# A helical minibinder against a proteasome activator subunit 4 domain

The binder covers a largely helical surface of the target, where leucines, methionines and tryptophans lie among a few polar and charged side chains. The target is a proteasome activator complex subunit 4 C-terminal domain-containing protein from Rhabditida, and the sequence may represent just one domain. Every structure and binding effect described here comes from computation rather than measurement.

Target sequence: MILQILQSPCWWKSKVTMLWLMKVLVFSNLYVFATVREEIGQLLMGSLSECQLEIRQTAADTLSGLIQSSFFTVTPELLDAFNDRANSTDPIVRHGGVLSLSAIVLASPYSVPSYLPDVLMRLCRFASEKQPIRDTVKRTLSEFKRTHQDSWREHESQFNEDQLCVLRDLFVSPNYYV

Starting binder, 68 residues: QRRLSRREKRRILRPLRRARRRAARRLDDDDDDDDDDDDDGDGSMSSESLRIYFRFVDILIEILERSL

Predicted starting complex, target first:
């Protein structure tokens, strides 16, 4: 129960619950939250840099939901910021960046917006990274496959030949990482 | 698209206000010295992480109050 967790002395569990609640409340109250959109974005970026893994993962889920609801817009500047974080020397910041790219992919089930092929190619570059990044990439690509395979003929027109080659390899051979 | 009822919002507000007070107290005591965070057994939050936590709670409370 979310009310029990909010009362818990455990800070990271309470923050996880608050991130989930943020998603629910923004979806329910888009006009009211628009006045604090930039601050919510900054707080999510901070949460994606938290040392506690579950906080980073929940922040990414919240970000994905807010992109899917059009509370946040995917711009070239945002993509560049996420990519810069994904190439950070700090492994926590690096995972947060990869999670952010993942959030964009997961926000577009059953569709391929114009930026999505590029984001997918950026994610694929991290497929051989250390955990937890490798698992994040694997789960994101698996979910993309699941939500796009039934209409793949229609979706594939959004990709160039080099991109399709990369994706074909991933759809044929599932990877298991330890 | 799911809306929270007024009753659900009120039930969430009370523990949020309590969490805000707790975080504010912790921030006032933390001058980068780490002297109050070794008891809870589930890891400590840095001062920056705690400021982010406080701002989340504060925004959630403001929005719930405005939407009642």
């Amino acid at each position: 129960m979310i009310l029990q967790i909010l009362q818990s002395p455990c800070w990271w569990k309470s923050k996880v619950t608050m991130l989930w609640l943020m998603k629910v409340l923004v979806f329910s109250n888009l006009y009211v939250f628009a006045t604090v959109r930039e601050e919510i974005g900054q707080l999510l970026m901070g949460s994606l840099s938290e040392c506690q893994l579950e906080i980073r993962q929940t922040a990414a889920d919240t970000l994905s939901g807010l992109i899917q609801s059009s509370f946040f817009t995917v711009t070239p500047e945002l993509l560049d910021a996420f990519n810069d974080r994904a190439n950070s020397t700090d492994p926590i910041v690096r995972h947060g960046g990869v999670l952010s790219l993942s959030a964009i992919v997961l926000a577009s089930p059953y569709s391929v917006p114009s930026y999505l092929p590029d984001v997918l190619m950026r994610l694929c570059r991290f497929a051989s990274e250390k955990q937890p990044i490798r698992d994040t990439v694997k789960r994101t690509l698996s979910e993309f496959k699941r939500t796009h395979q039934d209409s793949w003929r229609e979706h594939e027109s959004q990709f160039n030949e080099d991109q399709l080659c990369v994706l074909r390899d991933l759809f044929v051979s599932p990877n298991y990482y330890v | 698209q799911r809306r929270l009822s007024r009753r659900e919002k009120r039930r969430i507000l009370r523990p949020l206000r309590r969490a805000r007070r707790r975080a504010a107290r912790r921030l006032d005591d933390d001058d980068d010295d780490d002297d109050d965070d070794d008891d809870d057994g589930d890891g400590s939050m840095s001062s920056e992480s705690l400021r982010i936590y406080f701002r989340f709670v504060d925004i959630l409370i403001e929005i719930l109050e405005r939407s009642l």

The binder's first helix runs past target Leu3, Leu6, Gln7 and Trp11, while its second lies against Lys15, Met18, Met22, Glu39 and Leu43. Each mutant carries one replacement in the binder and is compared with the parent, the best design up to that point.

## Contacts on the two helices

In what direction, if any, would R11F move binding to the target?

Result: Upward, by prediction. Arg11 in the first helix rests against target Leu3, and phenylalanine keeps that contact, probably offering the leucine a better nonpolar partner. Nearby, binder Ile12 trades target Leu3 for Leu25, binder Leu16 trades Leu6 for Leu21, and the Pro15 backbone gains a hydrogen bond to target Gln7. This mutant becomes the parent.

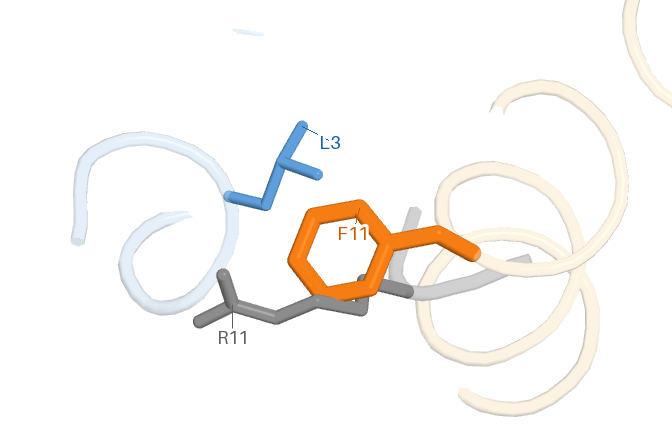
R11F beside target Leu3, with the old side chain gray, the new one orange and target residues blue. Here and below, any dashes link polar atoms that lie close in one sampled model; only those that persist from model to model count as bonds in the text.

Evaluate the effect of F56Y on the affinity of the binder for the target.

Result: Predicted affinity decreases sharply. Phe56 in the second helix sits among target Met18, Leu19, Met22, Leu43 and Leu44, and the mutant yields no reliable model of the complex. A buried hydroxyl needs room and a hydrogen-bond partner, which it may not find in this parent.

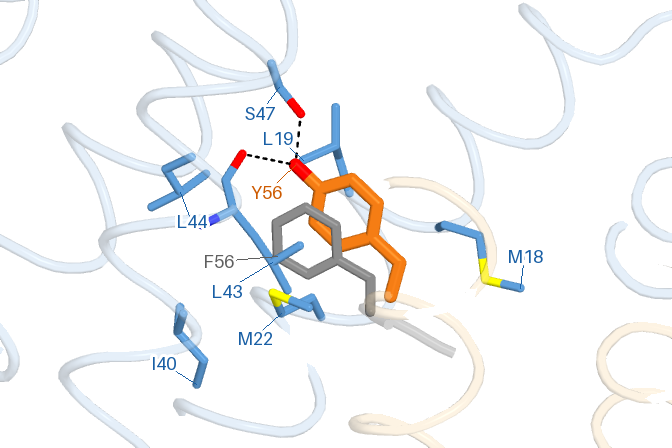
F56Y with target Met18, Leu19, Met22, Leu43, Leu44 and Ser47.

How does Y53F look for binding?

Result: Very poor; modelled binding deteriorates greatly. Tyr53 in the second helix lies against target Trp11, Ser14, Lys15 and Met18 and hydrogen-bonds to Ser14. Phenylalanine lacks only the hydroxyl, yet the binder can no longer be placed with confidence, suggesting that this bond helps position it.

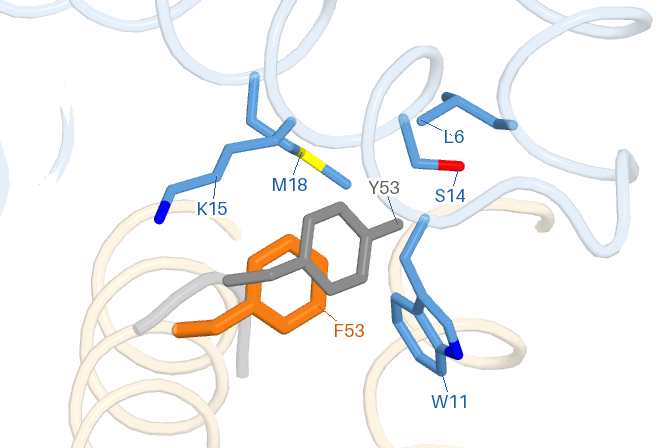
Y53F with target Trp11, Ser14, Lys15 and Met18.

Which way, if either, would A23M move binding?

Result: Steeply downward in the prediction. Ala23 in the first helix touches target Trp11, and with methionine no dependable binding arrangement emerges. The helix probably passes too close to the tryptophan ring to admit a long side chain.

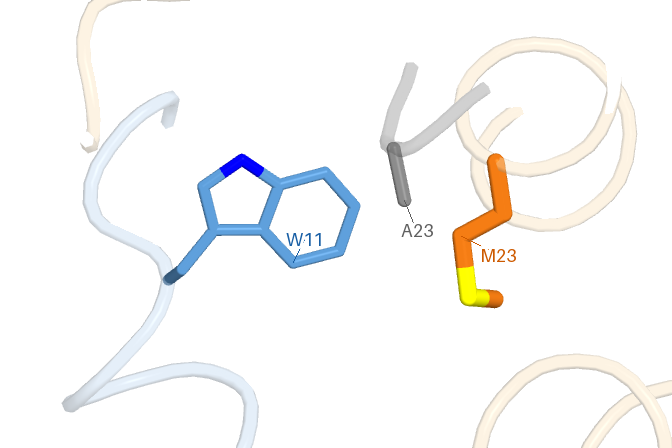
A23M beside target Trp11.

## The second helix near target Glu39 and Met22

Evaluate the effect of I59L on affinity.

Result: No discernible effect on computed affinity. Ile59 touches target Glu39; leucine does too and also reaches Val36, while binder Ile52 loses contact with target Leu43. The position seems to accept either aliphatic shape, and the parent keeps isoleucine.

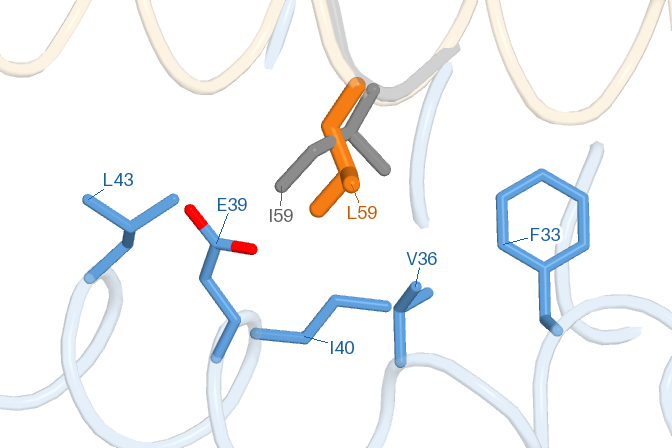
I59L with target Val36, Glu39 and Leu43.

How does L60V look for binding?

Result: Poor; predicted binding deteriorates. Leu60 nestles against target Met18, Met22 and Phe33. The shorter valine keeps both methionines but exchanges Phe33 for Leu25. Binder Tyr53 also loses its hydrogen bond to target Ser14, and binder Ile12 and Leu16 part from target Leu25 and Leu21. Changing the size here appears to disturb how both helices sit.

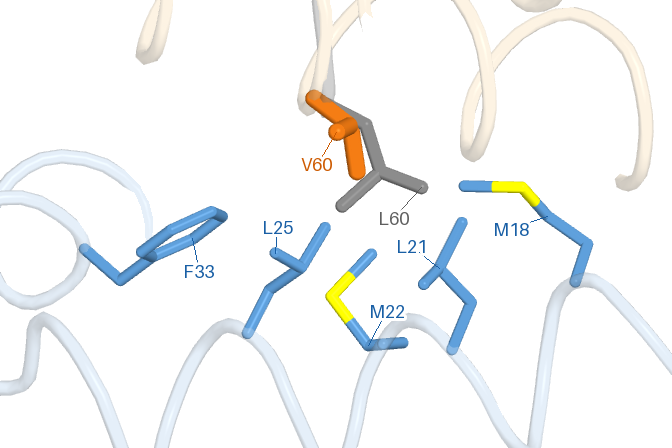
L60V with target Met18, Met22, Leu25 and Phe33.

## The first helix along target Leu3, Trp11 and Leu21

In what direction, if any, would L16I move binding?

Result: Far downward, as modelled. Leu16 contacts target Leu21, and the isoleucine mutant has no trustworthy docked structure. Branching nearer the backbone may fit badly here, though the contacts do not explain so large a loss.

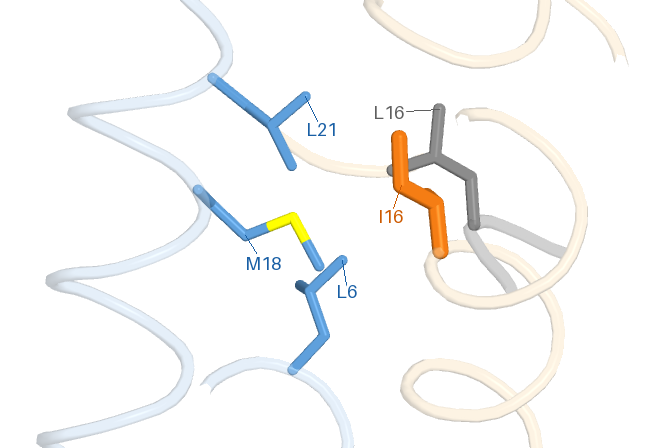
L16I with target Leu6, Met18 and Leu21.

Evaluate the effect of R22E on affinity.

Result: Expected affinity decreases greatly. Arg22 hydrogen-bonds to the target backbone at Leu6 and Ser8 and lies along Gln7 and Trp11. With glutamate, the binder's placement becomes uncertain. A carboxylate cannot donate hydrogen bonds to backbone carbonyls, which is the likely problem.

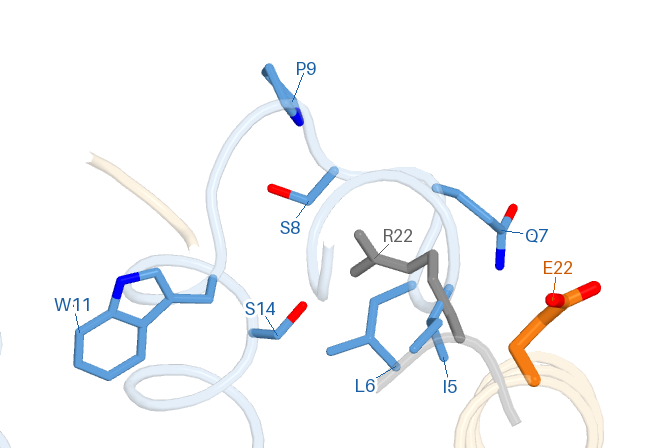
R22E with target Leu6, Gln7, Ser8 and Trp11.

How does R22M look for binding?

Result: Very poor; computed binding falls heavily. Methionine resembles the nonpolar stem of arginine and could in principle lie along target Gln7 and Trp11, but no credible complex results. Like glutamate, it cannot donate to the target backbone, pointing to arginine's guanidinium group as the important part.

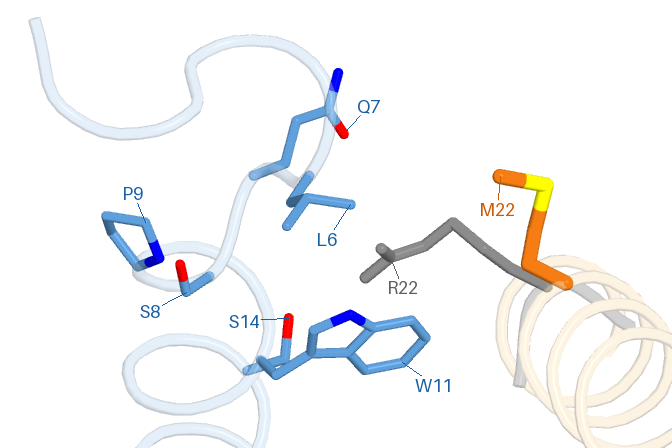
R22M with target Leu6, Gln7, Ser8 and Trp11.

Which way, if either, would R26Q move binding?

Result: Neither; predicted binding stays put. Arginine and glutamine both lean on target Trp11, and the only loss is the contact of binder Met45 with target Lys15. Positive charge seems dispensable here. The parent retains Arg26.

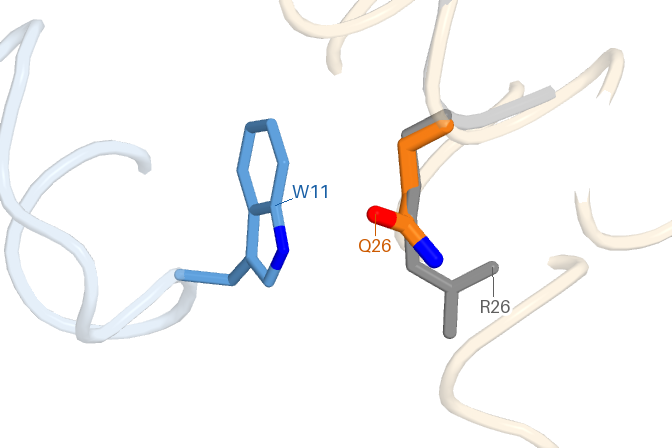
R26Q beside target Trp11.

Evaluate the effect of P15I on affinity.

Result: Modelled affinity decreases severely. Pro15 touches target Leu3, and its backbone hydrogen-bonds to target Gln7. The isoleucine mutant cannot be docked convincingly. Proline often bends a helix, so it may supply the shape these contacts require.

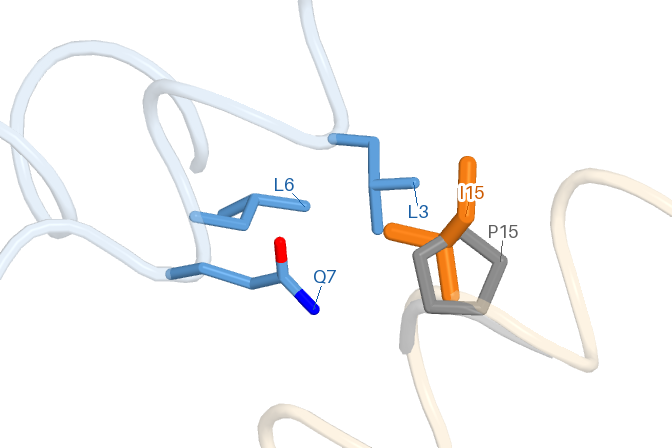
P15I with target Leu3, Leu6 and Gln7.

## Around target Met18 and Trp11

How does L60F look for binding?

Result: Poor; binding is expected to deteriorate. Phenylalanine keeps leucine's contacts with target Met18, Met22 and Phe33 and adds Leu21 and Leu25. As with valine, however, the bond from binder Tyr53 to target Ser14 disappears, as do the contacts of binder Ile12 and Leu16 with target Leu25 and Leu21. The larger ring seems to gain its contacts at its neighbours' expense.

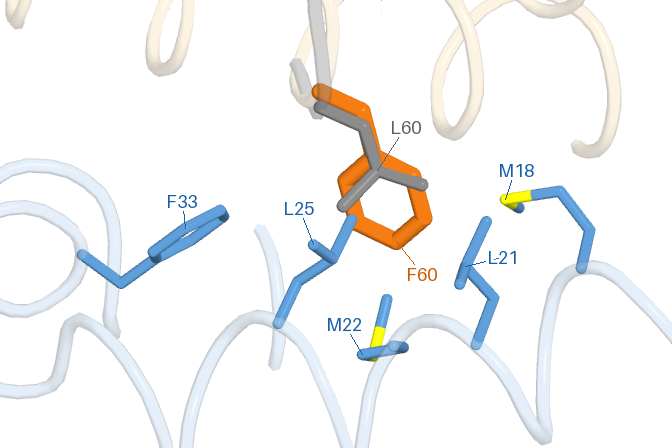
L60F with target Met18, Leu21, Met22, Leu25 and Phe33.

In what direction, if any, would Y53Q move binding?

Result: Sharply downward, by prediction. Glutamine gives up tyrosine's contacts with target Trp11, Ser14, Lys15 and Met18 and only grazes Trp12. The binder shifts, and its Pro15 leaves target Leu3 and Gln7. Taken with Y53F, this suggests the site needs ring and hydroxyl together.

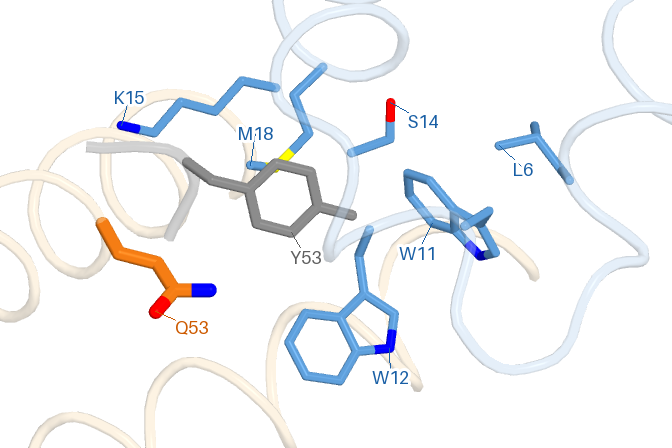
Y53Q with target Trp11, Trp12, Ser14, Lys15 and Met18.

Evaluate the effect of A23P on affinity.

Result: Computed affinity decreases greatly. Alanine's contact with target Trp11 gives way to a complex too uncertain to interpret. Proline is compact but disrupts helical hydrogen bonding. Together with A23M, this suggests a need for a residue that is both small and suited to a helix.

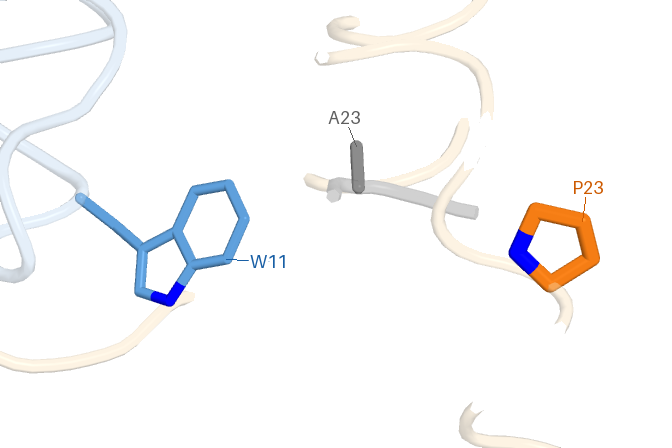
A23P laid onto the parent's pose, beside target Trp11.

## The second helix beside target Lys15 and Met18

How does S49H look for binding?

Result: Very poor; predicted binding deteriorates drastically. Ser49 hydrogen-bonds to target Lys15 and Glu50, and its backbone also bonds to Lys15. Histidine leaves the binder without a well-defined position, perhaps because its ring is too bulky for this close polar network.

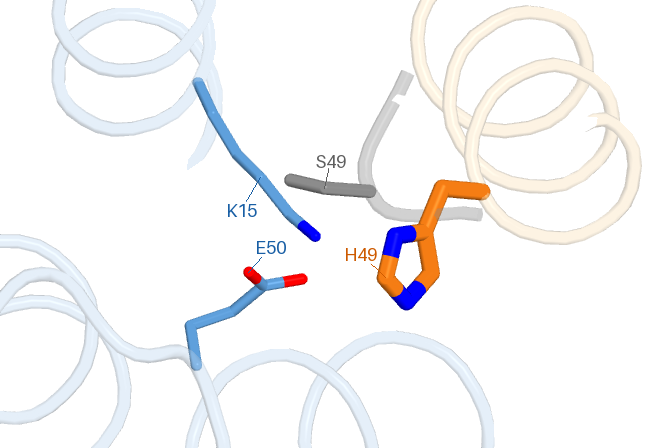
S49H with target Lys15 and Glu50.

Which way, if either, would I52S move binding?

Result: Upward, as modelled. Ile52 presses on target Leu43 and Gly46, whereas serine gives up those contacts and hydrogen-bonds to target Lys15. A small polar residue apparently suits the lysine's surroundings better than a branched hydrophobic one. This mutant, which also carries R11F, becomes the parent.

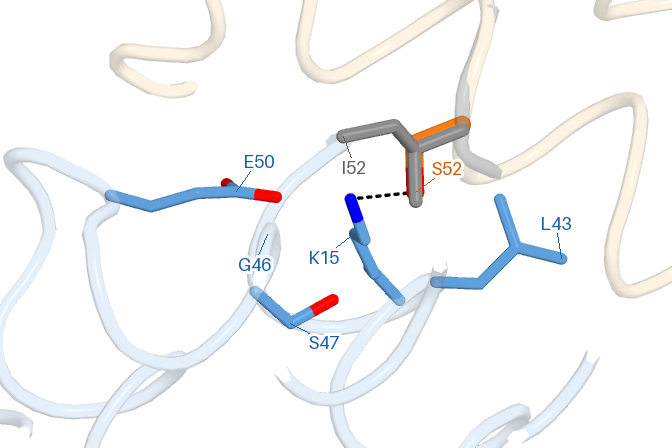
I52S with target Lys15, Leu43 and Gly46.

Evaluate the effect of V57W on affinity.

Result: Predicted affinity decreases steeply. Val57 only brushes target Met18, yet tryptophan yields no believable bound structure. A light contact need not mean spare room, and the indole probably crowds the target or the binder's other helix.

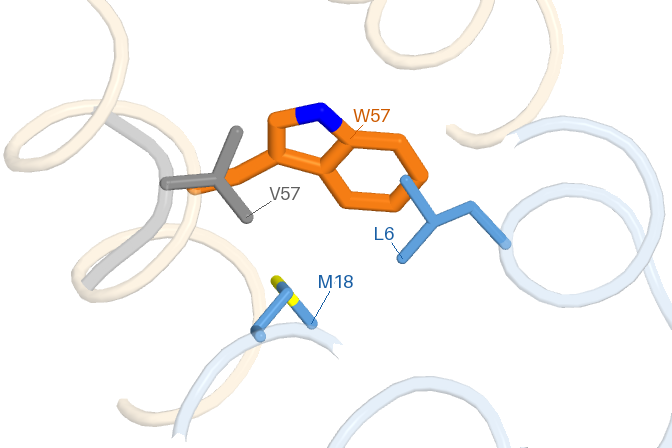
V57W with target Leu6 and Met18.

How does F56Y look for binding in the parent that carries Ser52?

Result: Promising; computed binding improves. Tyrosine keeps phenylalanine's contacts with target Met18, Leu19, Met22 and Leu43 and adds Lys15. It also hydrogen-bonds to target Ser47 and to the backbone of Leu43 and Leu44. The earlier F56Y mutant differs only in having Ile52, so the benefit depends on that position, one helical turn away. Serine plausibly leaves room for the hydroxyl to reach its partners. The replacement is kept.

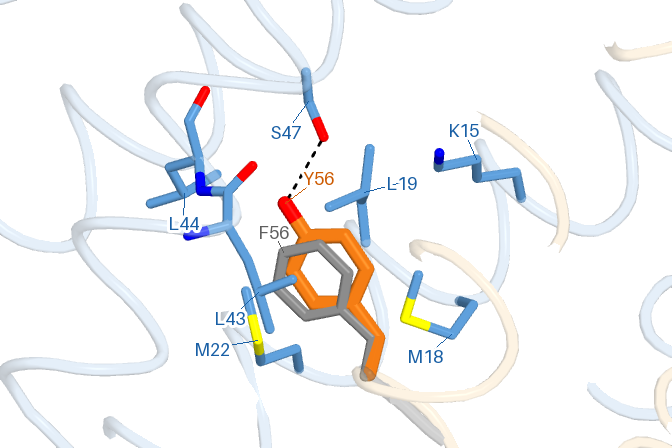
F56Y with target Lys15, Met18, Leu19, Met22, Leu43, Leu44 and Ser47.

## What this target wants from a binder

The best design combines R11F, I52S and F56Y. It has a confidently modelled interface and is predicted to bind far better than the starting design.

Final binder: QRRLSRREKRFILRPLRRARRRAARRLDDDDDDDDDDDDDGDGSMSSESLRSYFRYVDILIEILERSL

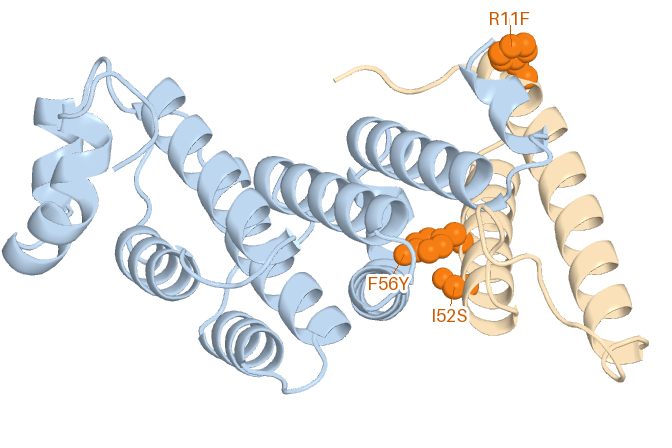
The final complex, with the target pale blue, the binder pale orange and side chains that differ from the start as orange spheres.

On the binder's first helix, the predictions favor phenylalanine at 11 and proline at 15 against target Leu3, and leucine at 16 against Leu21. They favor arginine at 22 to bond with the target backbone and alanine at 23 beside Trp11. Position 26 accepts arginine or glutamine.

On the second helix, they favor serines at 49 and 52 to engage target Lys15, and tyrosine at 53 to pair a ring with a hydrogen bond to Ser14. Tyrosine at 56 joins hydrophobic packing with a bond to target Ser47, but is preferred with serine at 52 and strongly disfavored with isoleucine there. Leucine fits best at 60, against target Met18 and Met22, while 59 takes isoleucine or leucine.

The predictions argue against added bulk at binder positions 23, 49 and 57, isoleucine at 15 or 16, proline at 23, a smaller or larger side chain at 60, and removal of the hydrogen-bonding groups of Arg22 and Tyr53.